Client: The target is a Sphingomonas protein containing a DUF1318 domain, and this may be just one domain of it: MRRALLLAAGAVALLAGPAPAQNSPVIAAARLAGQVGERYDGFLGTVQPQGGIVRSATDGVNIRRRTLYARFAAQRGVSPAEVGITAGCTLLARVQVGEAYLLSDNVWRRRQPGESAPVPSYCTGG

The starting design is a minibinder of 94 residues: MDLEKELDEKIIKRFLRIFNRYYEEEPDSFIKSLSKKNKPEKLKAVYNFFFQIFLATMVELAEEEDPSEELIEKGYKIWEKYADQAIKKVKAAK

Here is the predicted structure of the unmutated complex.
């Protein structure tokens, strides 16, 4: 009984702690499985049609990103799409080996061992 | 507890982590890219550099929790501060 109470208390503390957004564990697993990946336009995409928890988690990430892009676009006097593409440069730079990504040609790829992060040439200024 | 200081530390720590992750191995490559630019192009390049790191900072923080208006406004102010400091450095370098 004491071990069960300690495990339950530990589980409650983990759930009640500085929780990531409710969808973070689902997205992490979906990235590893190649189900979701970063898009050049600054949004998370599903590699193939997804339902259920993966789709809901992806939509949640994108709602938060849209809020950020719209807010910063208003402050800078540019479109949200331009902010999204700018964010995409940095988000694509963190794509890990084996993870999926989508560039402007709309072709899903996986970063291969030995490849650089899939940052488009327009992100580095040349 | 000072909420304003807590938000500042949260944003600054994440900004520095991302900065170090992407530019730790190649800090001189960005600086070298500036050497061939005229002053308006240098200022634009510095501005865009810090904005990209700032956007990544806010996106990563928003993955952890829904972004409050306070977090968004504080983040924008911190970005302006870092960009302003970097621009002053570029202006003084000549």
């Amino acid at each position: 009984m004491r071990r069960a109470l300690l495990l339950a208390a530990g589980a409650v503390a983990l759930l009640a702690g500085p929780a990531p957004a409710q969808n973070s564990p689902v997205i992490a697993a979906a990235r590893l499985a190649g189900q979701v990946g970063e898009r050049y336009d600054g949004f998370l995409g599903t590699v193939q049609p997804q339902g259920g928890i993966v789709r809901s988690a992806t939509d949640g990430v994108n709602i938060r990103r849209r809020t950020l892009y719209a807010r910063f676009a208003a402050q800078r006097g540019v479109s949200p799409a331009e902010v999204g593409i700018t964010a995409g440069c940095t988000l694509l730079a963190r794509v890990q080996v084996g993870e999926a990504y989508l560039l402007s040609d709309n072709v899903w790829r996986r970063r291969q061992p030995g490849e650089s992060a899939p940052v488009p040439s327009y992100c580095t200024g040349g | 507890m000072d909420l304003e200081k807590e938000l500042d530390e949260k944003i600054i720590k994440r900004f520095l982590r991302i900065f170090n992750r992407y530019y730790e191995e190649e800090p001189d490559s960005f600086i070298k890219s500036l050497s061939k630019k005229n002053k308006p192009e240098k200022l634009k390049a510095v501005y865009n550099f810090f904005f990209q790191i700032f956007l990544a900072t806010m996106v990563e923080l928003a993955e952890e929790e829904d972004p409050s208006e306070e977090l968004i406004e504080k983040g924008y102010k911190i970005w302006e501060k870092y960009a302003d400091q970097a621009i002053k450095k570029v202006k003084a370098a000549k």

Where does it sit?

Consultant: Its helices 3 and 4 lie on a mostly helical site, where the target's L68, F72, V83, A87 and L91 offer nonpolar surface among arginines and threonines. All structures and binding outcomes here are computed, not measured. Each step is compared with the reference, the best design so far.

Client: Which way does K37M shift affinity?

Consultant: Neither way; predicted affinity is about the same, so the reference stays. Neither side chain at this binder loop position holds a steady target contact. The pose shifts and binder Q52 loses its backbone hydrogen bond to target T90, at no evident cost.

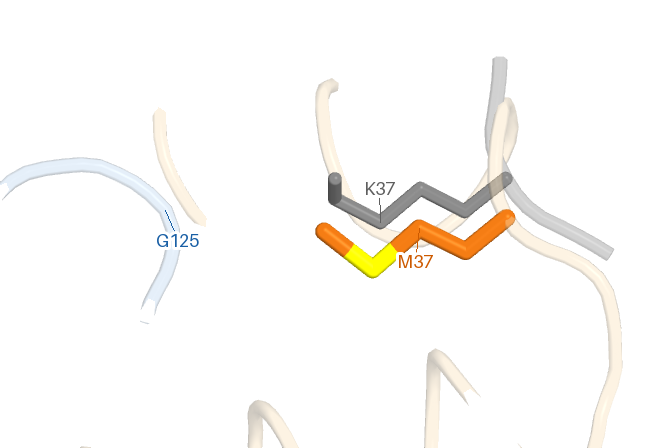
K37M near target G125, with the old side chain gray, the new one orange and target residues blue. Each close-up shows one of several predicted models, with close polar atoms joined by dashes; only those that persist from model to model count as bonds in the text.

Client: Say we engineer in Q52M, A62N and E64Q. Gain, loss or no real change?

Consultant: A predicted loss. In helix 3, M52 packs against target T86 and T90, and N62 adds packing on R64, but Q64 lacks the glutamate's backbone hydrogen bond to A21. The binder also loses contacts with target L68 and its salt bridge to R71, which may outweigh the additions.

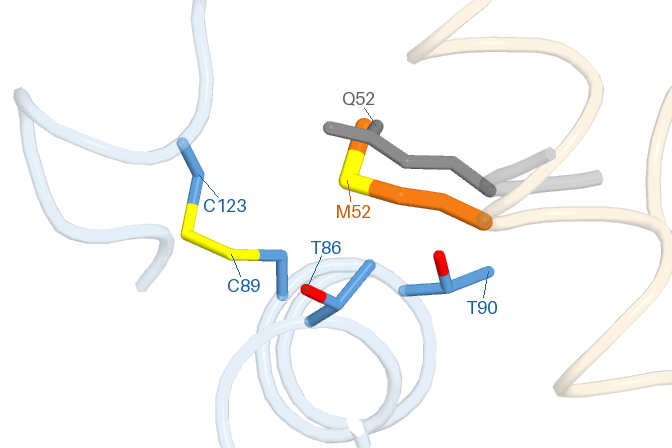
Q52M with target T86, C89, T90 and C123.

Client: I only have budget for improvements. Does Q52L with E60K and E65R qualify?

Consultant: It doesn't; predicted binding goes down. No reliable pose emerges, so the new contacts are unknown. Binder E60 pairs with target R94 in the reference, and turning two acids into bases plausibly suits this arginine-rich site poorly.

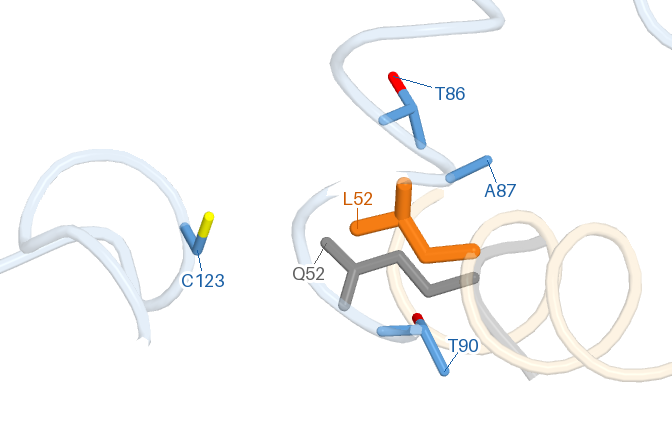
Q52L laid onto the earlier pose, with target T86, A87, T90 and C123.

Client: Summarise the consequence of E26R, A56G and E69D.

Consultant: Enhanced binding is predicted, and all three carry into the new reference. Loop residue 26, previously without a steady contact, now lies against target V119 and T124. G56 only grazes T90, where alanine packed, and D69 keeps the salt bridge to R71. The wider footprint may help, but the pose shifts and no mutation is isolated.

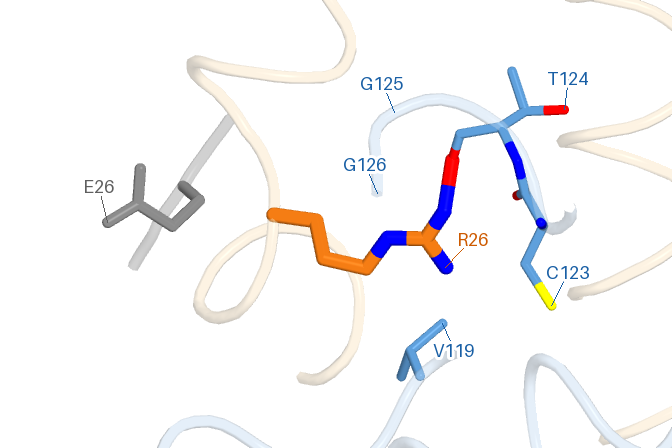
E26R, with the old binder laid onto the new pose, by target V119, C123, T124, G125 and G126.

Client: Does F51L leave the target bound more firmly than the reference does?

Consultant: Yes, more firmly in the model, so it carries forward. In helix 3, phenylalanine touches target R76 and T86, whereas leucine touches F72 and T86. A smaller nonpolar side chain may let the helix settle better beside F72. Binder Y22 also moves from target A93 and V119 to T90 and R94.

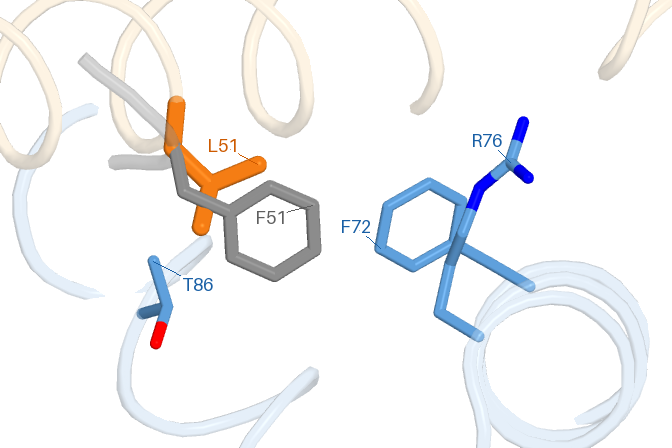
F51L with target F72, R76 and T86.

Client: Predict the direction for I72S.

Consultant: Downward; affinity likely drops sharply. From helix 4, isoleucine covers target L68, R71, F72 and Q75, while serine merely brushes R71. Binder P67 also leaves target T67 and L68. This lone mutation suggests that the patch needs a bulky nonpolar partner.

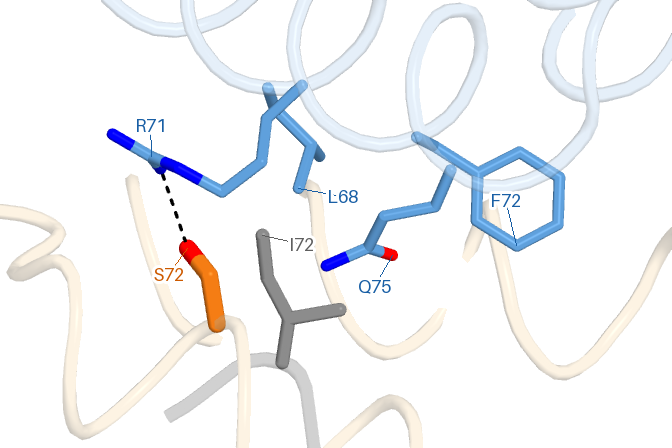
I72S with target L68, R71, F72 and Q75.

Client: Suppose we make I18T, L55S and D66E. Gain, loss or neither?

Consultant: A large predicted loss. Binder L55, in helix 3, spans target F72, V83, T86 and A87, but serine reaches only A87. Position 18 has no steady contact either way, and E66 gains a salt bridge to target R71. The lost nonpolar packing is the likeliest cause, though it isn't tested alone.

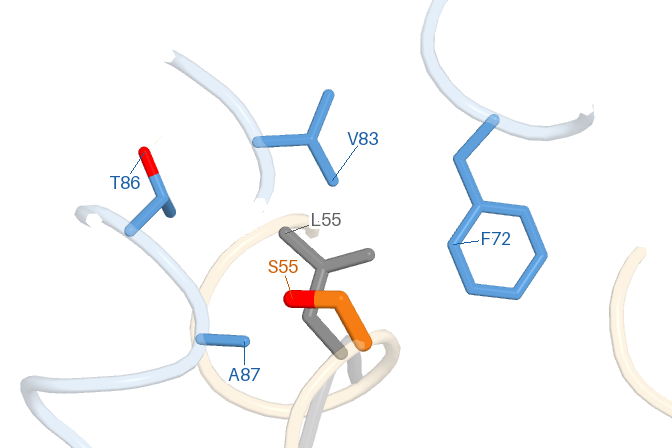
L55S with target F72, V83, T86 and A87.

Client: Does L51V with Q52R and I72T earn a place in my budget?

Consultant: It doesn't; predicted binding falls steeply. V51 keeps target F72 but loses T86, and R52 preserves the glutamine's hydrogen bonds with less packing on C123. Binder T72 retains only R71 from the isoleucine's patch. That echoes I72S, although the other mutations may contribute.

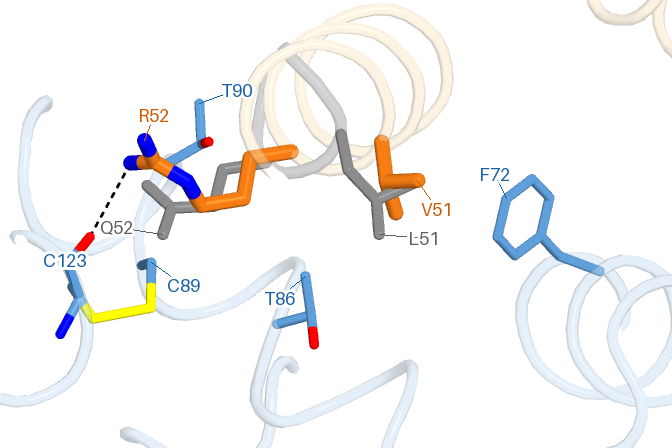
Q52R and L51V with target F72, T86, C89, T90 and C123.

Client: Sum up Q52N, L55D and E64D.

Consultant: Greatly reduced binding is predicted. The shorter N52 no longer reaches target C89 or C123. D55 gains a salt bridge to R76 and a hydrogen bond to T86 but loses V83, while D64 hydrogen-bonds to N23. Those polar links probably cannot repay placing a charge on nonpolar surface.

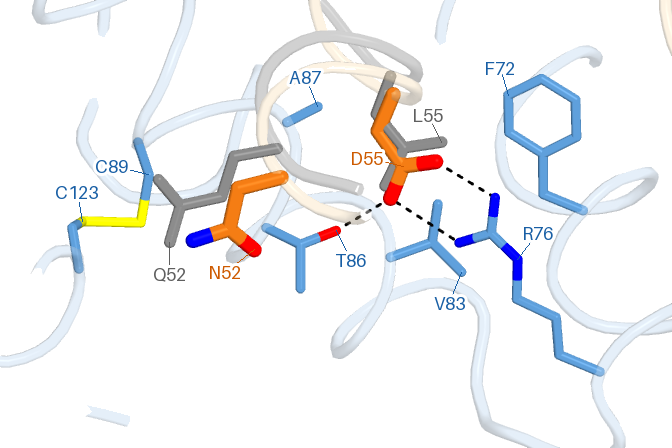
L55D and Q52N with target F72, R76, V83, T86, A87, C89 and C123.

Client: I'm curious whether Y22L, G56I and E65Y give a firmer hold.

Consultant: No, a much weaker one in the model. In helix 1, L22 loses the tyrosine's packing on target T90 and its hydrogen bond to R94. Y65 makes only glancing contact. I56 presses against A87, T90 and L91, yet binder Q52 loses its hold on C89 and its bond to T90, so the added bulk may displace helix 3.

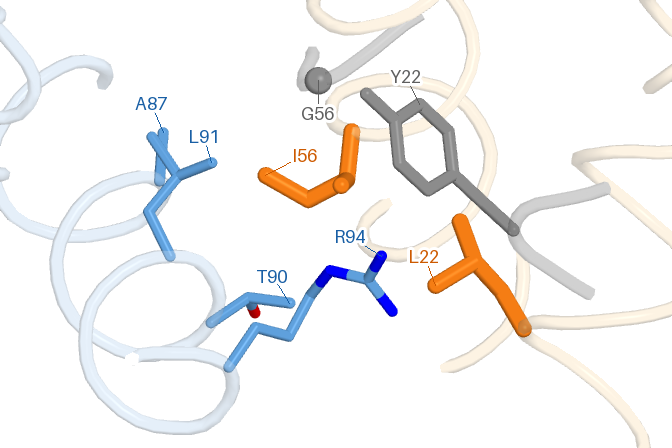
G56I and Y22L with target A87, T90, L91 and R94.

Client: Which way does affinity move with F54H, E65Y and Y76F?

Consultant: Downward; it likely drops. H54 still touches target F72, F76 keeps F72 and R76 while adding Q75, and Y65 hardly engages. These contacts explain little, though histidine is a more polar neighbour for F72, and binder P67 slips off target T67 and L68.

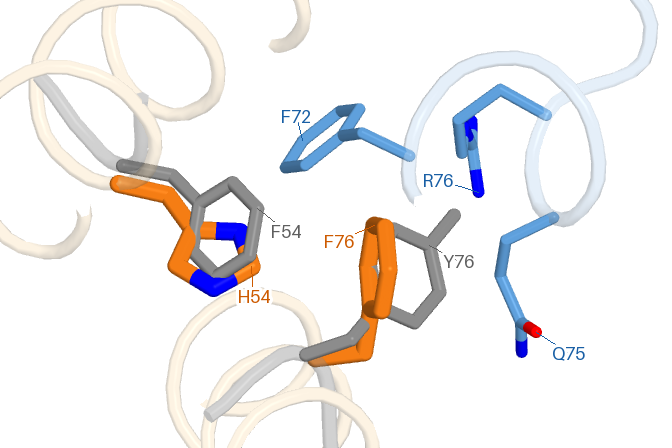
Y76F and F54H, with the old binder laid onto the new pose, by target F72, Q75 and R76.

Client: Say we introduce I53T, E60N and A62I. Gain, loss or no change?

Consultant: A heavy predicted loss. Along helix 3, T53 loses the backbone hydrogen bond to target T90, and neutral N60 gives up the salt bridge to R94. I62 swaps a backbone hydrogen bond to R64 for packing on R64 and L68. Binder Y22 also leaves T90 and R94, so that side of the interface seems to loosen.

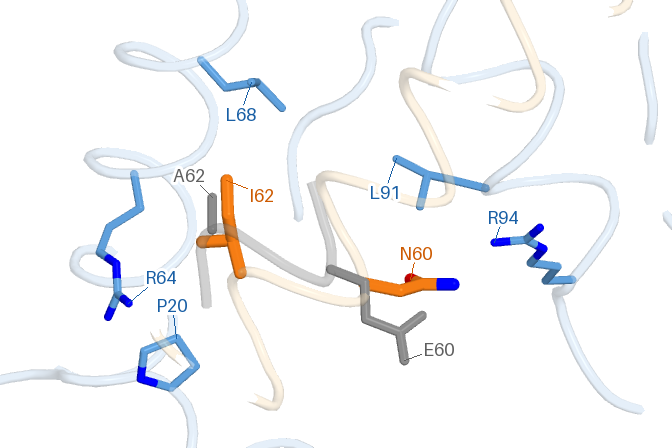
E60N and A62I with target P20, R64, L68, L91 and R94.

Client: Is L3E with S33E and E65Y worth funding?

Consultant: It is; predicted binding goes up, and all three join the reference. In helix 2, E33 lies against target T124 and G126, where serine only skims T124. Neither E3 nor Y65 has a steady contact. The longer reach at 33 is a plausible reason, as is extra negative charge near a basic target, but neither is isolated.

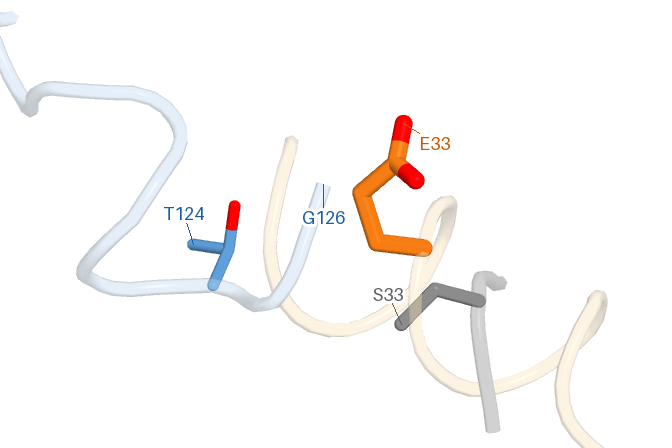
S33E with target T124 and G126.

Client: Summarise the effect of I53V, E60M and E73D.

Consultant: Strongly reduced binding is predicted. V53 keeps the backbone bond to target T90. M60 packs against R94, where this reference's glutamate has no steady contact, and D73 gains polar links to R71 and Q75. Those gains don't explain the drop. The shifted pose might, since binder L51 leaves target F72, M58 leaves L68, and D66 loses R71.

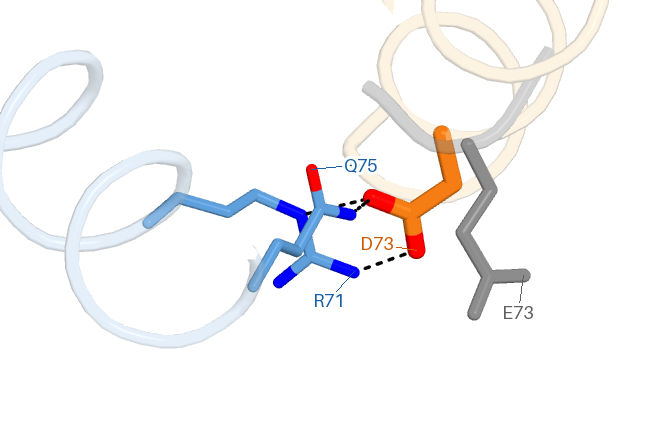
E73D with target R71 and Q75.

Client: Would A62R, E63R and D69Q hold the target more firmly?

Consultant: No, far less firmly by prediction, and without a dependable pose. In the reference, binder A62 and E63 sit near target R64, and D69 hydrogen-bonds to Q75. Adding arginines while removing acids probably brings repulsion from the target's own arginines.

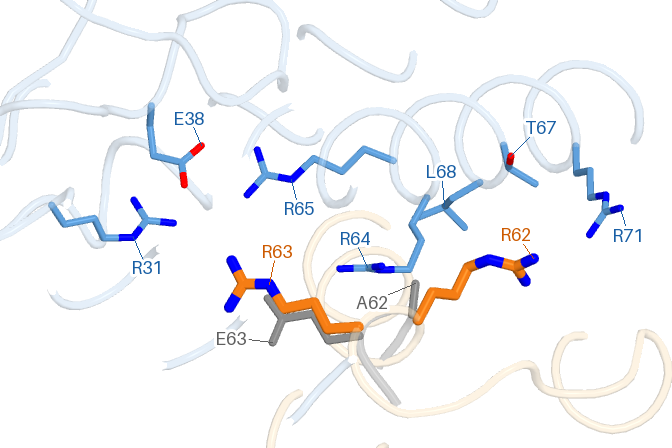
E63R and A62R laid onto the earlier pose, with target R31, E38, R64, R65, T67, L68 and R71.

Client: Predict the direction for R21L, F54Y and P67A.

Consultant: Downward; affinity likely drops a long way. L21 removes a like-charge encounter with target R94, and Y54 still touches F72. In the loop before helix 4, A67 loses the proline's packing on T67 and L68, and its backbone bond moves from R71 to R64. Proline's rigidity may matter, though binder Y22 also loses T90 and R94.

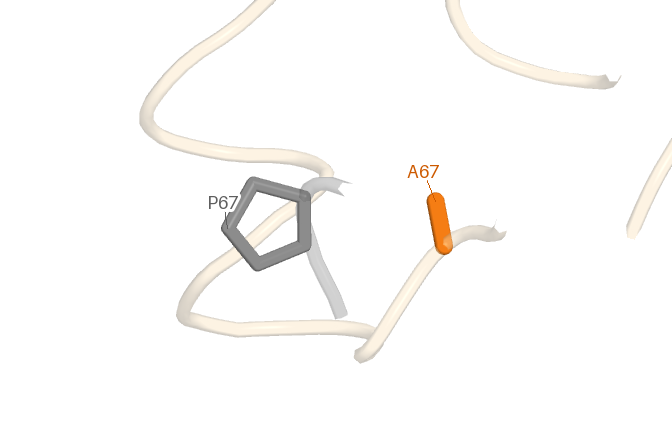
P67A, with the old binder laid onto the new pose and no target residue close enough to draw.

Client: Which design is best overall?

Consultant: The one carrying L3E, E26R, S33E, F51L, A56G, E65Y and E69D. It is predicted to bind far better than the start, with a confidently modelled interface: MDEEKELDEKIIKRFLRIFNRYYEERPDSFIKELSKKNKPEKLKAVYNFFLQIFLGTMVELAEEYDPSDELIEKGYKIWEKYADQAIKKVKAAK

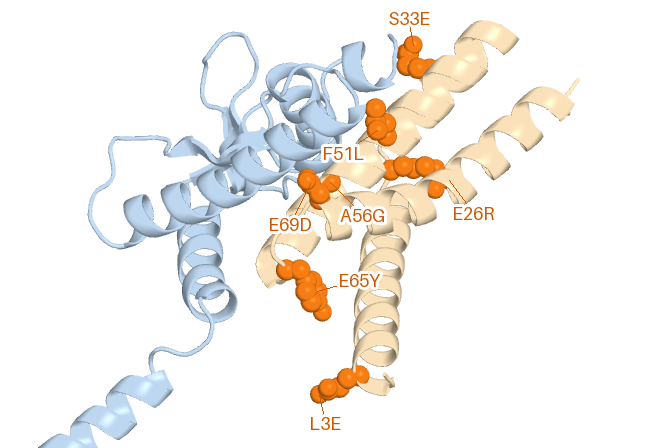
The final complex, with the target pale blue, the binder pale orange and side chains that differ from the start as orange spheres.

Client: So what does this target want from a binder?

Consultant: The predictions favor a nonpolar core. Binder L51, F54, L55, I72 and Y76 surround target F72, while M58, V59, P67 and I72 cover L68. Leucine at 51 and isoleucine at 72 have the clearest support, from single mutations; the rest is inferred from contacts and combinations.

Around that core, they favor glutamine at 52 reaching target T90 and C123, tyrosine at 22 against T90 and R94, and a small residue at 56. Binder acids suit the rim, with E25 pairing with target R94, D66 with R71, D69 bonding to Q75, and E33 resting by T124.

They disfavor small or polar residues at binder positions 55 and 72, loss of proline at 67, and added positive charge around 60 to 65. Extra salt bridges do not appear to compensate for disturbed core packing.